Side-chain changes in a nanobody designed against a ferredoxin-type protein

The target was a 2Fe-2S ferredoxin-type domain-containing protein from Acidobacteriota, or possibly one domain of it, with this sequence: MIEIEICGETHQVPENNELLRCFQFLSMENISLGDFCWNGDCANCQVWLETENSEKPALSCRTKVAEKMKIVRMAEEIRI

The starting binder was a nanobody (VHH) of 112 residues: EVQLVESGGGLVQAGGSLRLSCVASGISISGRLIAWYRQPPGNERDWVATINSKGPEYADSVKGRFTVSRDNAKNTLYLQMNSLEPEDTATYYCWDGLYDIWGQGTLVTVSS

A model of the two together, with the target as the first chain:
């Protein structure tokens, strides 16, 4: 288990997983039944990650989770 | 083989305009996450603008001055840069969010 921050809230999630799988761990029904492609062809899993002075987009279905990762905003399809 | 090729950079006076192009091959840019980044001299790459199936988004530093768009028929991403400032001087890169692939970059120099 590693710690990440999602929109200002701290969560413990399984390591060695894509971020969207970690969202599924936190909210199984909403993510499993959500309108996600899981292969990067859509943007419904898009998040913005904090950088030193700004933010950057990423696809949560293609992004490995990291310790202390900060997600500052997410697509509305991601309901946790 | 996936490639992104940027063009359109150059020297321009402050207050001027440039339009950058990023031609993609080996992937379709339609509907997926694709973006412009820039790397000022001696600094890290910073996100500038992105476009996906829901439309464009911009970094605060370029909102109102830069417009990202795409032409799906030509598989090309554009960045229209208006009201350029010396702080916009950088190498501009096209980035594909699915494969994490970068173009070679195109240099934009804005003189005062």
């Amino acid at each position: 288990m590693i710690e990440i921050e999602i929109c200002g809230e701290t969560h413990q999630v399984p390591e060695n997983n894509e971020l969207l799988r970690c969202f599924q761990f936190l909210s199984m029904e909403n993510i499993s039944l959500g309108d996600f492609c899981w292969n990067g062809d859509c943007a419904n899993c898009q998040v913005w990650l904090e950088t030193e002075n700004s933010e950057k987009p990423a696809l949560s279905c293609r992004t490995k989770v990291a310790e202390k990762m900060k997600i500052v905003r997410m697509a509305e399809e991601i309901r946790i | 083989e996936v490639q992104l090729v940027e063009s359109g950079g150059g020297l321009v006076q402050a207050g001027g305009s440039l339009r950058l192009s990023c031609v993609a091959s080996g992937i379709s840019i339609s509907g997926r996450l694709i973006a412009w980044y820039r790397q000022p001299p001696g600094n890290e790459r910073d996100w500038v603008a992105t476009i996906n199936s829901k439309g464009p988004e911009y970094a605060d530093s370029v909102k109102g001055r830069f417009t990202v768009s795409r032409d799906n028929a030509k598989n090309t991403l554009y960045l229209q840069m208006n009201s350029l400032e010396p702080e916009d001087t950088a190498t501009y890169y096209c980035w594909d969010g699915l494969y994490d692939i970068w173009g070679q970059g195109t240099l934009v120099t804005v003189s005062s």

Residues are numbered sequentially along each chain, without an antibody numbering scheme. Every structure here was predicted, and every outcome was computed from those predicted interfaces rather than measured.

The site on the target combined strands and loops. The strands supplied Gln46, Trp48, Arg73 and the stretch from Glu55 to Leu59, while the loops supplied Gly40 to Asn44, Ser54, Arg62, Glu76 and Glu77.

In the starting model, the binder's Leu33, in the first complementarity-determining region (CDR1), lay across target Gln46, Pro57, Ala58 and Leu59. In CDR2, Asn52 hydrogen-bonded to target Gln46, Lys54 paired with target Glu77, and Glu57 rested on target Trp48 while pairing with Arg73. Binder Trp47 in the framework and Trp95 in CDR3 met target Pro57. Each candidate was made from the best design so far, called the baseline, and compared with it.

The first candidate carried p.Gly97Ala, at a CDR3 glycine that only grazed target Leu59. It ranked about the same, and the baseline stayed. The added methyl group settled against Leu59, so there seemed to be room for a small side chain, although filling it brought no clear advantage.

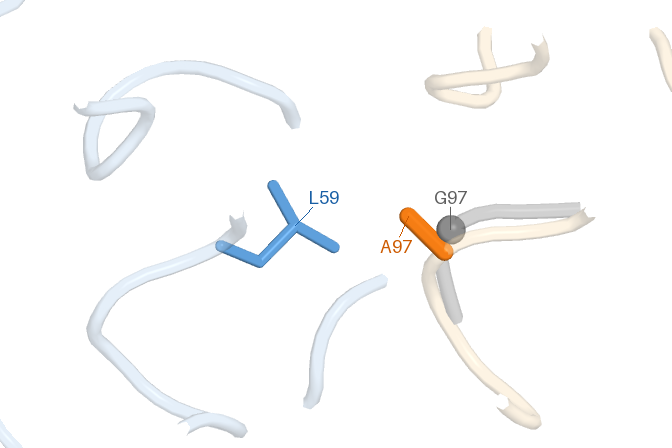
The p.Gly97Ala mutation beside target Leu59, with the old side chain in gray, the new in orange and target residues in blue. These views use one predicted model apiece and draw its polar contacts as dashes; some don't hold up in repeat predictions, and the text doesn't count them.

In CDR2, p.Ser53Asp placed a negative charge where serine had lightly touched target Ala43. The predicted effect was neutral, and serine was retained. Aspartate made the same marginal contact and apparently found no partner for its carboxylate. Elsewhere, binder Trp95 came away from target Pro57.

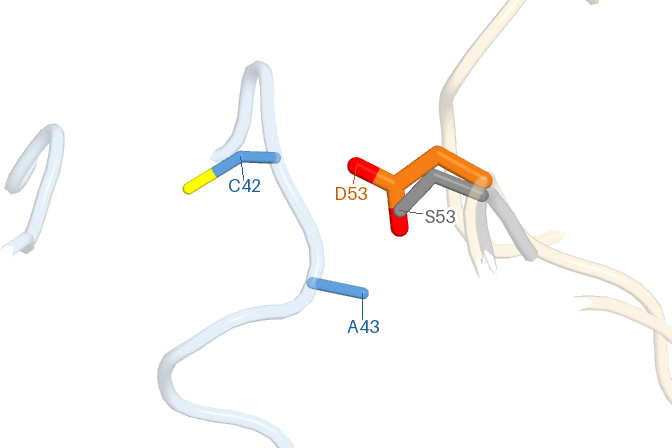
The p.Ser53Asp mutation with target Cys42 and Ala43.

The mutation p.Ser53Asn exchanged that same serine near target Ala43 for an uncharged amide. The ranking hardly moved, so the baseline was unchanged. Asparagine can both donate and accept hydrogen bonds, but in this model it merely brushed target Ala43 and Asn44, which probably explained the lack of effect.

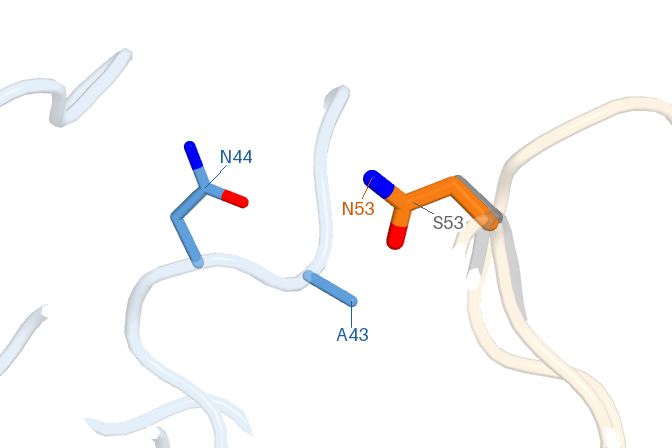
The p.Ser53Asn mutation with target Ala43 and Asn44.

Next, p.Gly97Lys put a long, positively charged side chain on the CDR3 position bordering target Leu59. This candidate ranked far worse and was dropped. It could not be placed reliably on the target, so its contacts were unknown. A space beside leucine that accepted a methyl group was plausibly too tight or too nonpolar for lysine.

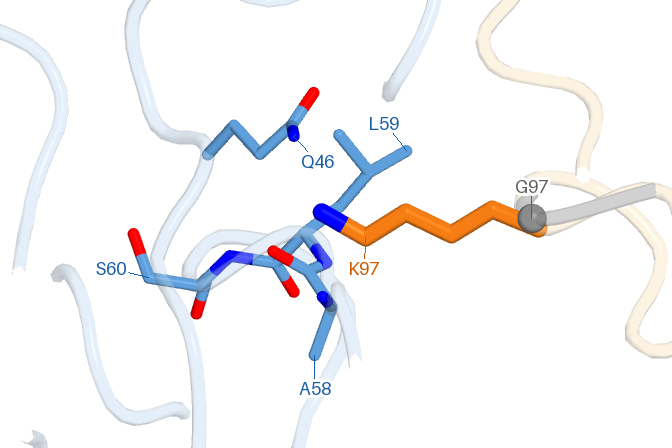
The p.Gly97Lys variant laid onto the earlier design's pose, with target Gln46, Ala58, Leu59 and Ser60.

The mutations p.Ile34Val and p.Thr50Val came together. Ile34 in CDR1 had no consistent contact with the target, and Thr50 in CDR2 just reached target Gln46 and Pro57. The predicted effect was positive, and this candidate became the baseline. Val34 also stayed clear of the target, whereas Val50 rested against target Trp48. Binder Asp46 gained a hydrogen bond to target Ser54, and binder Trp47 lost its packing against target Glu55 and Pro57. Valine has threonine's shape with a methyl replacing the hydroxyl, which may have suited the aromatic ring, but this comparison could not divide the credit between the mutations.

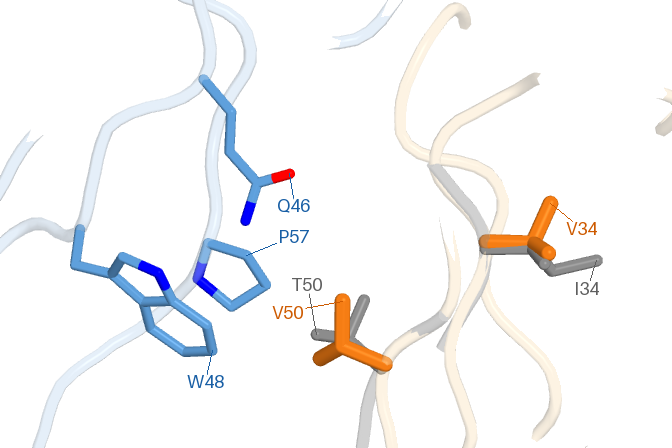
The p.Thr50Val and p.Ile34Val mutations with target Gln46, Trp48 and Pro57.

Another pair combined p.Leu33Glu with p.Ser53Thr. The CDR1 leucine had covered target Gln46, Pro57, Ala58 and Leu59, while the CDR2 serine sat at the edge of target Ala43. The pair ranked far worse and was discarded, with no dependable model of the complex. Burying a carboxylate on a mostly nonpolar patch was a likely cause, though a contribution from the threonine could not be excluded.

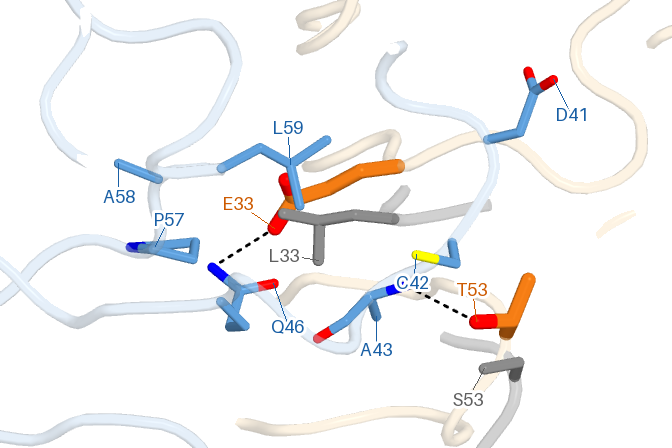
The p.Leu33Glu and p.Ser53Thr mutations with target residues including Ala43, Gln46, Pro57, Ala58 and Leu59.

With p.Val50Ile, the CDR2 residue resting on target Trp48 grew by one carbon. The predicted effect was negative, so valine stayed. Isoleucine still lay against Trp48, and binder Lys54 gained a contact with target Asn44. These contacts did not explain the decline, although the larger side chain may have fitted less comfortably.

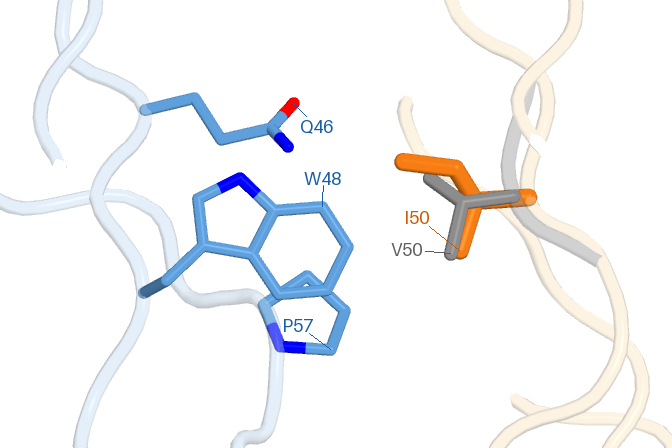
The p.Val50Ile mutation with target Gln46, Trp48 and Pro57.

The mutation p.Ser53Asn was then applied to the baseline carrying Val34 and Val50, where the serine still only skimmed target Ala43. It ranked better and was carried forward. Asn53 now hydrogen-bonded to target Asn44 and to the backbone of Ala43, and binder Glu44 no longer sat near the similarly charged target Glu52. Since the same mutation had been neutral in the starting design, the intervening changes may have positioned CDR2 so that the amide could reach its partners.

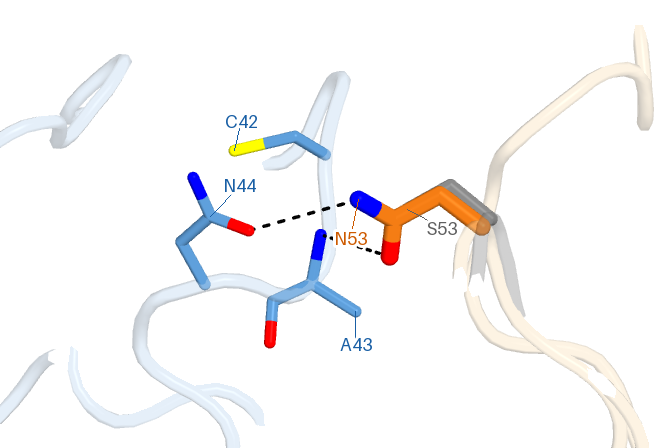
The p.Ser53Asn mutation with target Cys42, Ala43 and Asn44.

In CDR1, p.Arg32Tyr replaced an arginine that formed a salt bridge with target Asp41. The predicted effect was strongly negative, and arginine was kept. No trustworthy arrangement of the two proteins emerged. Tyrosine lacks both the positive charge and the flexibility of arginine, so losing the pairing with this acidic loop residue was the likely cost.

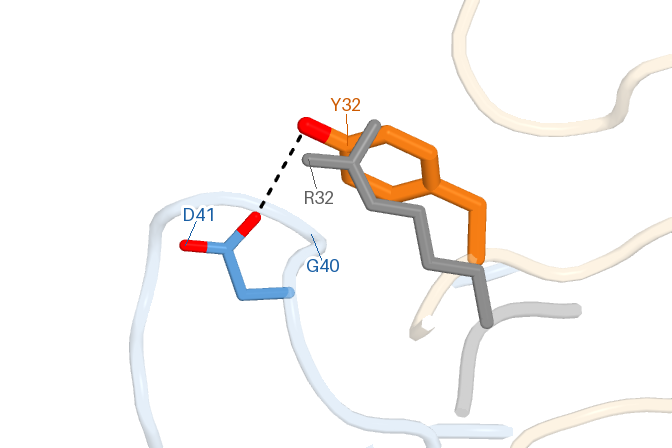
The p.Arg32Tyr mutation with target Gly40 and Asp41.

Also in CDR1, p.Ser28Thr added a methyl group to a residue with no lasting target contact. This candidate ranked level with the baseline and was not adopted. Threonine likewise stayed off the target, which probably explained the indifference. Elsewhere, binder Glu44 again approached target Glu52.

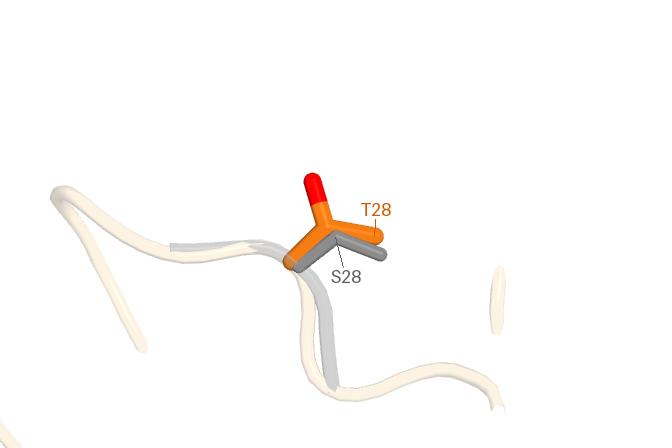
The p.Ser28Thr mutation, with no target residue close enough to be drawn.

The mutation p.Leu33Ser substituted a small polar residue for the CDR1 leucine spanning target Gln46, Pro57, Ala58 and Leu59. It ranked far worse and was set aside, and the prediction offered no convincing placement. Here position 33 had changed alone, and no charge had been introduced. Together with the earlier candidate containing glutamate, this suggested that the patch needed nonpolar bulk to cover it.

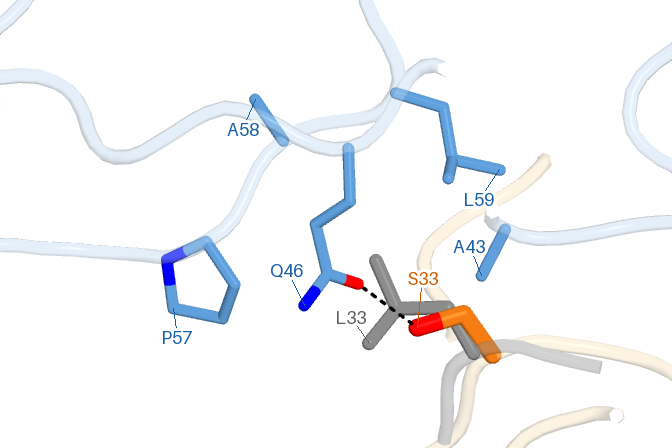
The p.Leu33Ser mutation with target Ala43, Gln46, Pro57, Ala58 and Leu59.

In CDR2, p.Asn52Asp altered a residue that leaned on target Ala43 and hydrogen-bonded to Gln46. A large negative effect was predicted, leaving the baseline as it was. The binder's position was too uncertain for contacts to be read. Aspartate is nearly the same shape as asparagine, so the probable cause was chemical: the side chain lost its hydrogen-bond donor and brought a charge into a close-packed spot.

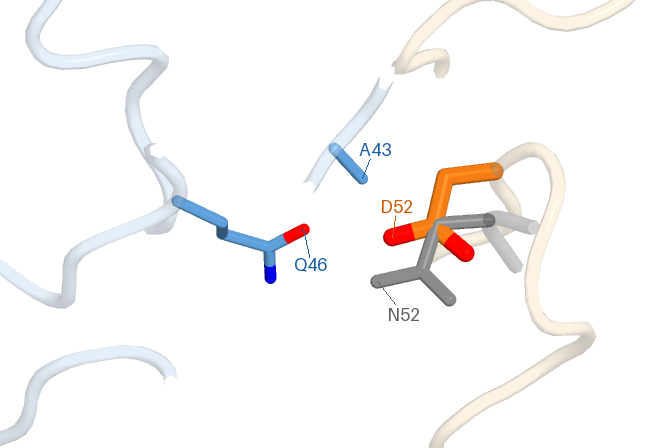
The p.Asn52Asp mutation with target Ala43 and Gln46.

The mutation p.Val50Thr restored the original CDR2 residue where valine met target Trp48, leaving binder Val34 and Asn53 in place. The candidate ranked worse, and valine remained. Threonine still contacted Trp48, and binder Trp47 regained target Pro57. However, binder Asn53 lost its hydrogen bonds to target Ala43 and Asn44, binder Asp46 lost its bond to target Ser54, and binder Glu44 returned toward target Glu52. This comparison isolated a benefit from Val50 and supported the idea that it helped to position Asn53.

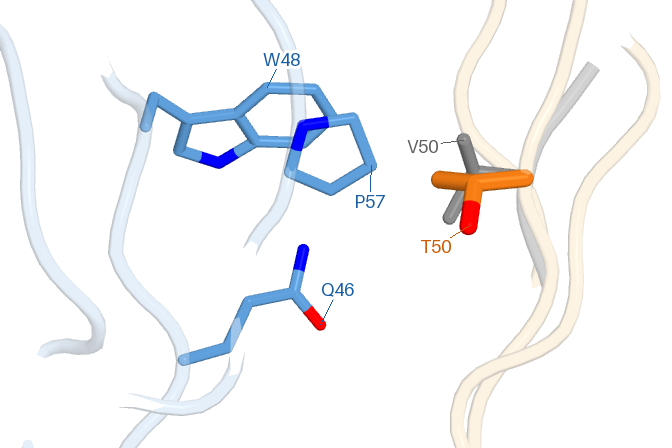
The p.Val50Thr mutation with target Gln46, Trp48 and Pro57.

The mutation p.Gly97Lys was then applied to the current baseline, where the CDR3 glycine still lay at the fringe of target Leu59. Its predicted effect was again strongly negative, and it was rejected. As before, no reliable complex was obtained. The changes in CDR1 and CDR2 had apparently done nothing to accommodate lysine here.

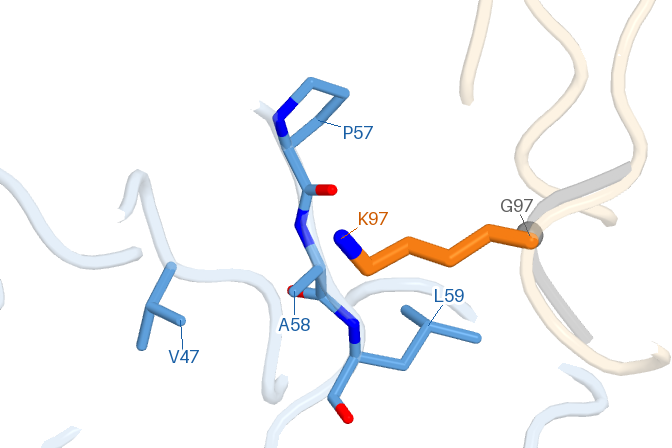
The p.Gly97Lys variant laid onto the earlier design's pose, with target Val47, Pro57, Ala58 and Leu59.

With p.Asn53Trp, a large aromatic group replaced the CDR2 amide bonded to target Asn44 and the Ala43 backbone. This ranked far worse, so asparagine stayed. The model gave no credible docking position. Tryptophan probably could not reproduce the amide's hydrogen bonds, and because serine had been tolerated without them, crowding against the target loop seemed a likely further penalty.

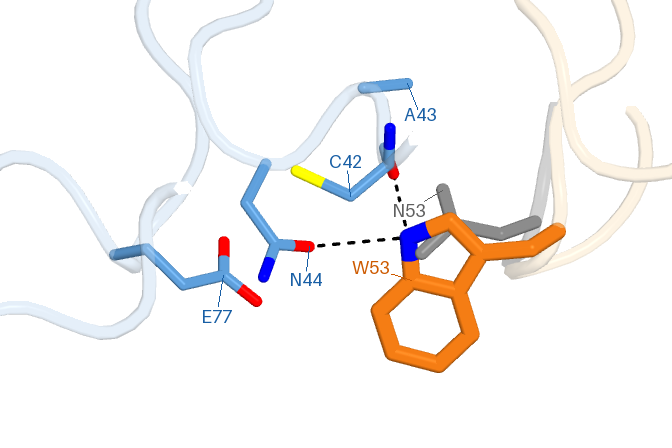
The p.Asn53Trp mutation with target Cys42, Ala43, Asn44 and Glu77.

In CDR3, p.Leu98Gly removed a side chain that lay against target Gly40 and Arg62, at a position whose backbone also hydrogen-bonded to Arg62. The predicted effect was positive, making this the new baseline. Gly98 kept the backbone bond, and binder Trp47 regained its packing against target Pro57. Meanwhile, binder Leu33 left Pro57, binder Asp46 lost its bond to target Ser54, and binder Asn53 lost its bond to the target Ala43 backbone. The contacts alone did not account for the gain. Glycine may have let the loop adopt a less strained conformation.

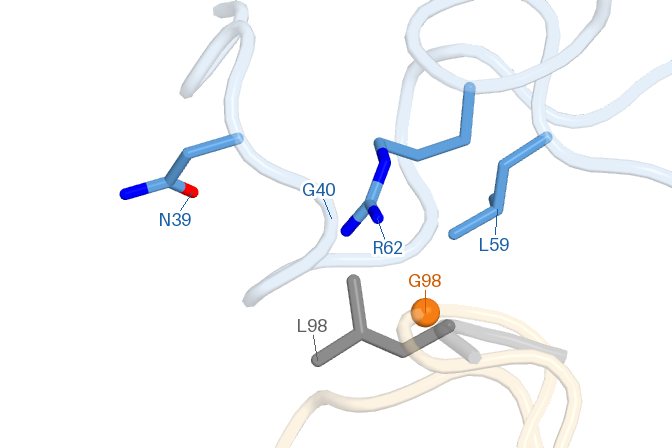
The p.Leu98Gly mutation with target Asn39, Gly40, Leu59 and Arg62.

At the neighboring position, p.Gly97Val introduced a branched side chain where glycine had faintly touched target Leu59. The candidate ranked far worse and was not kept. Valine did pack against Leu59, but binder Leu33 shifted from target Ala58 to Ala43, binder Trp47 lost a hydrogen bond to the target Glu55 backbone, and binder Val50 lost contact with target Pro57. With alanine neutral and lysine strongly unfavorable, the simplest reading was that larger side chains here pushed the rest of the interface out of place.

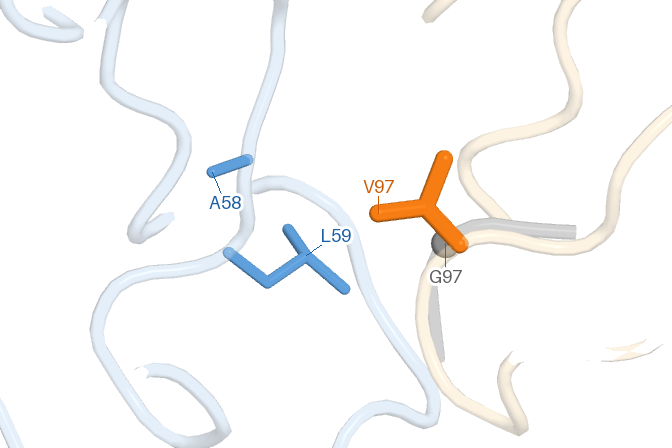
The p.Gly97Val mutation with target Ala58 and Leu59.

The best design overall carried p.Ile34Val, p.Thr50Val, p.Ser53Asn and p.Leu98Gly. It ranked far better than the starting design, and its interface was predicted with moderate confidence.

Its sequence was: EVQLVESGGGLVQAGGSLRLSCVASGISISGRLVAWYRQPPGNERDWVAVINNKGPEYADSVKGRFTVSRDNAKNTLYLQMNSLEPEDTATYYCWDGGYDIWGQGTLVTVSS

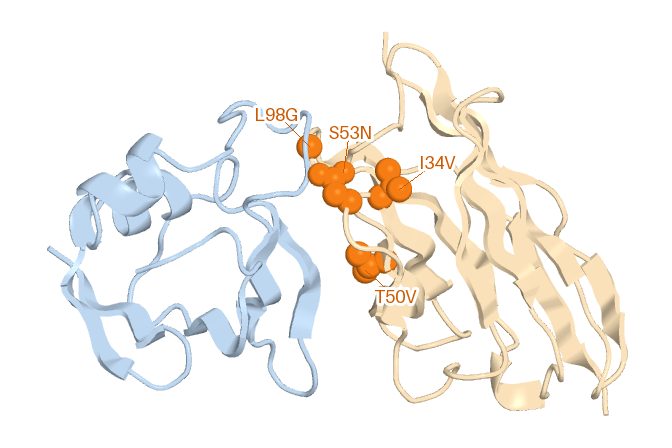
The whole final complex, with the target in pale blue, the binder in pale orange and side chains that differ from the start as orange spheres.

Against the target's strands, the predictions favored a closely fitted nonpolar surface. Binder position 33 called for a hydrophobic residue such as leucine over target Gln46, Ala58 and Leu59. At binder position 50, valine suited target Trp48 and Pro57 better than polar threonine or larger isoleucine. Binder Trp47 and Trp95 added aromatic packing around target Pro57, although neither was varied.

Around that surface, the predictions favored matched polar groups: binder Arg32 opposite target Asp41, an amide at binder position 52 for target Gln46 and, with Val50 present, another at position 53 for target Asn44. The final model also joined the backbones of binder Gly31 and target Ala43, paired binder Lys54 with target Glu76 and Glu77, and paired binder Glu57 with target Arg73, though no mutation tested these.

In CDR3, the predictions favored small residues, with glycine or at most alanine at binder position 97, and glycine at 98 offering its backbone to target Arg62. The binder changes they argued against were a polar residue at 33, tyrosine in place of the charge at 32, an acid at 52, a bulky ring at 53, and a long or branched side chain at 97.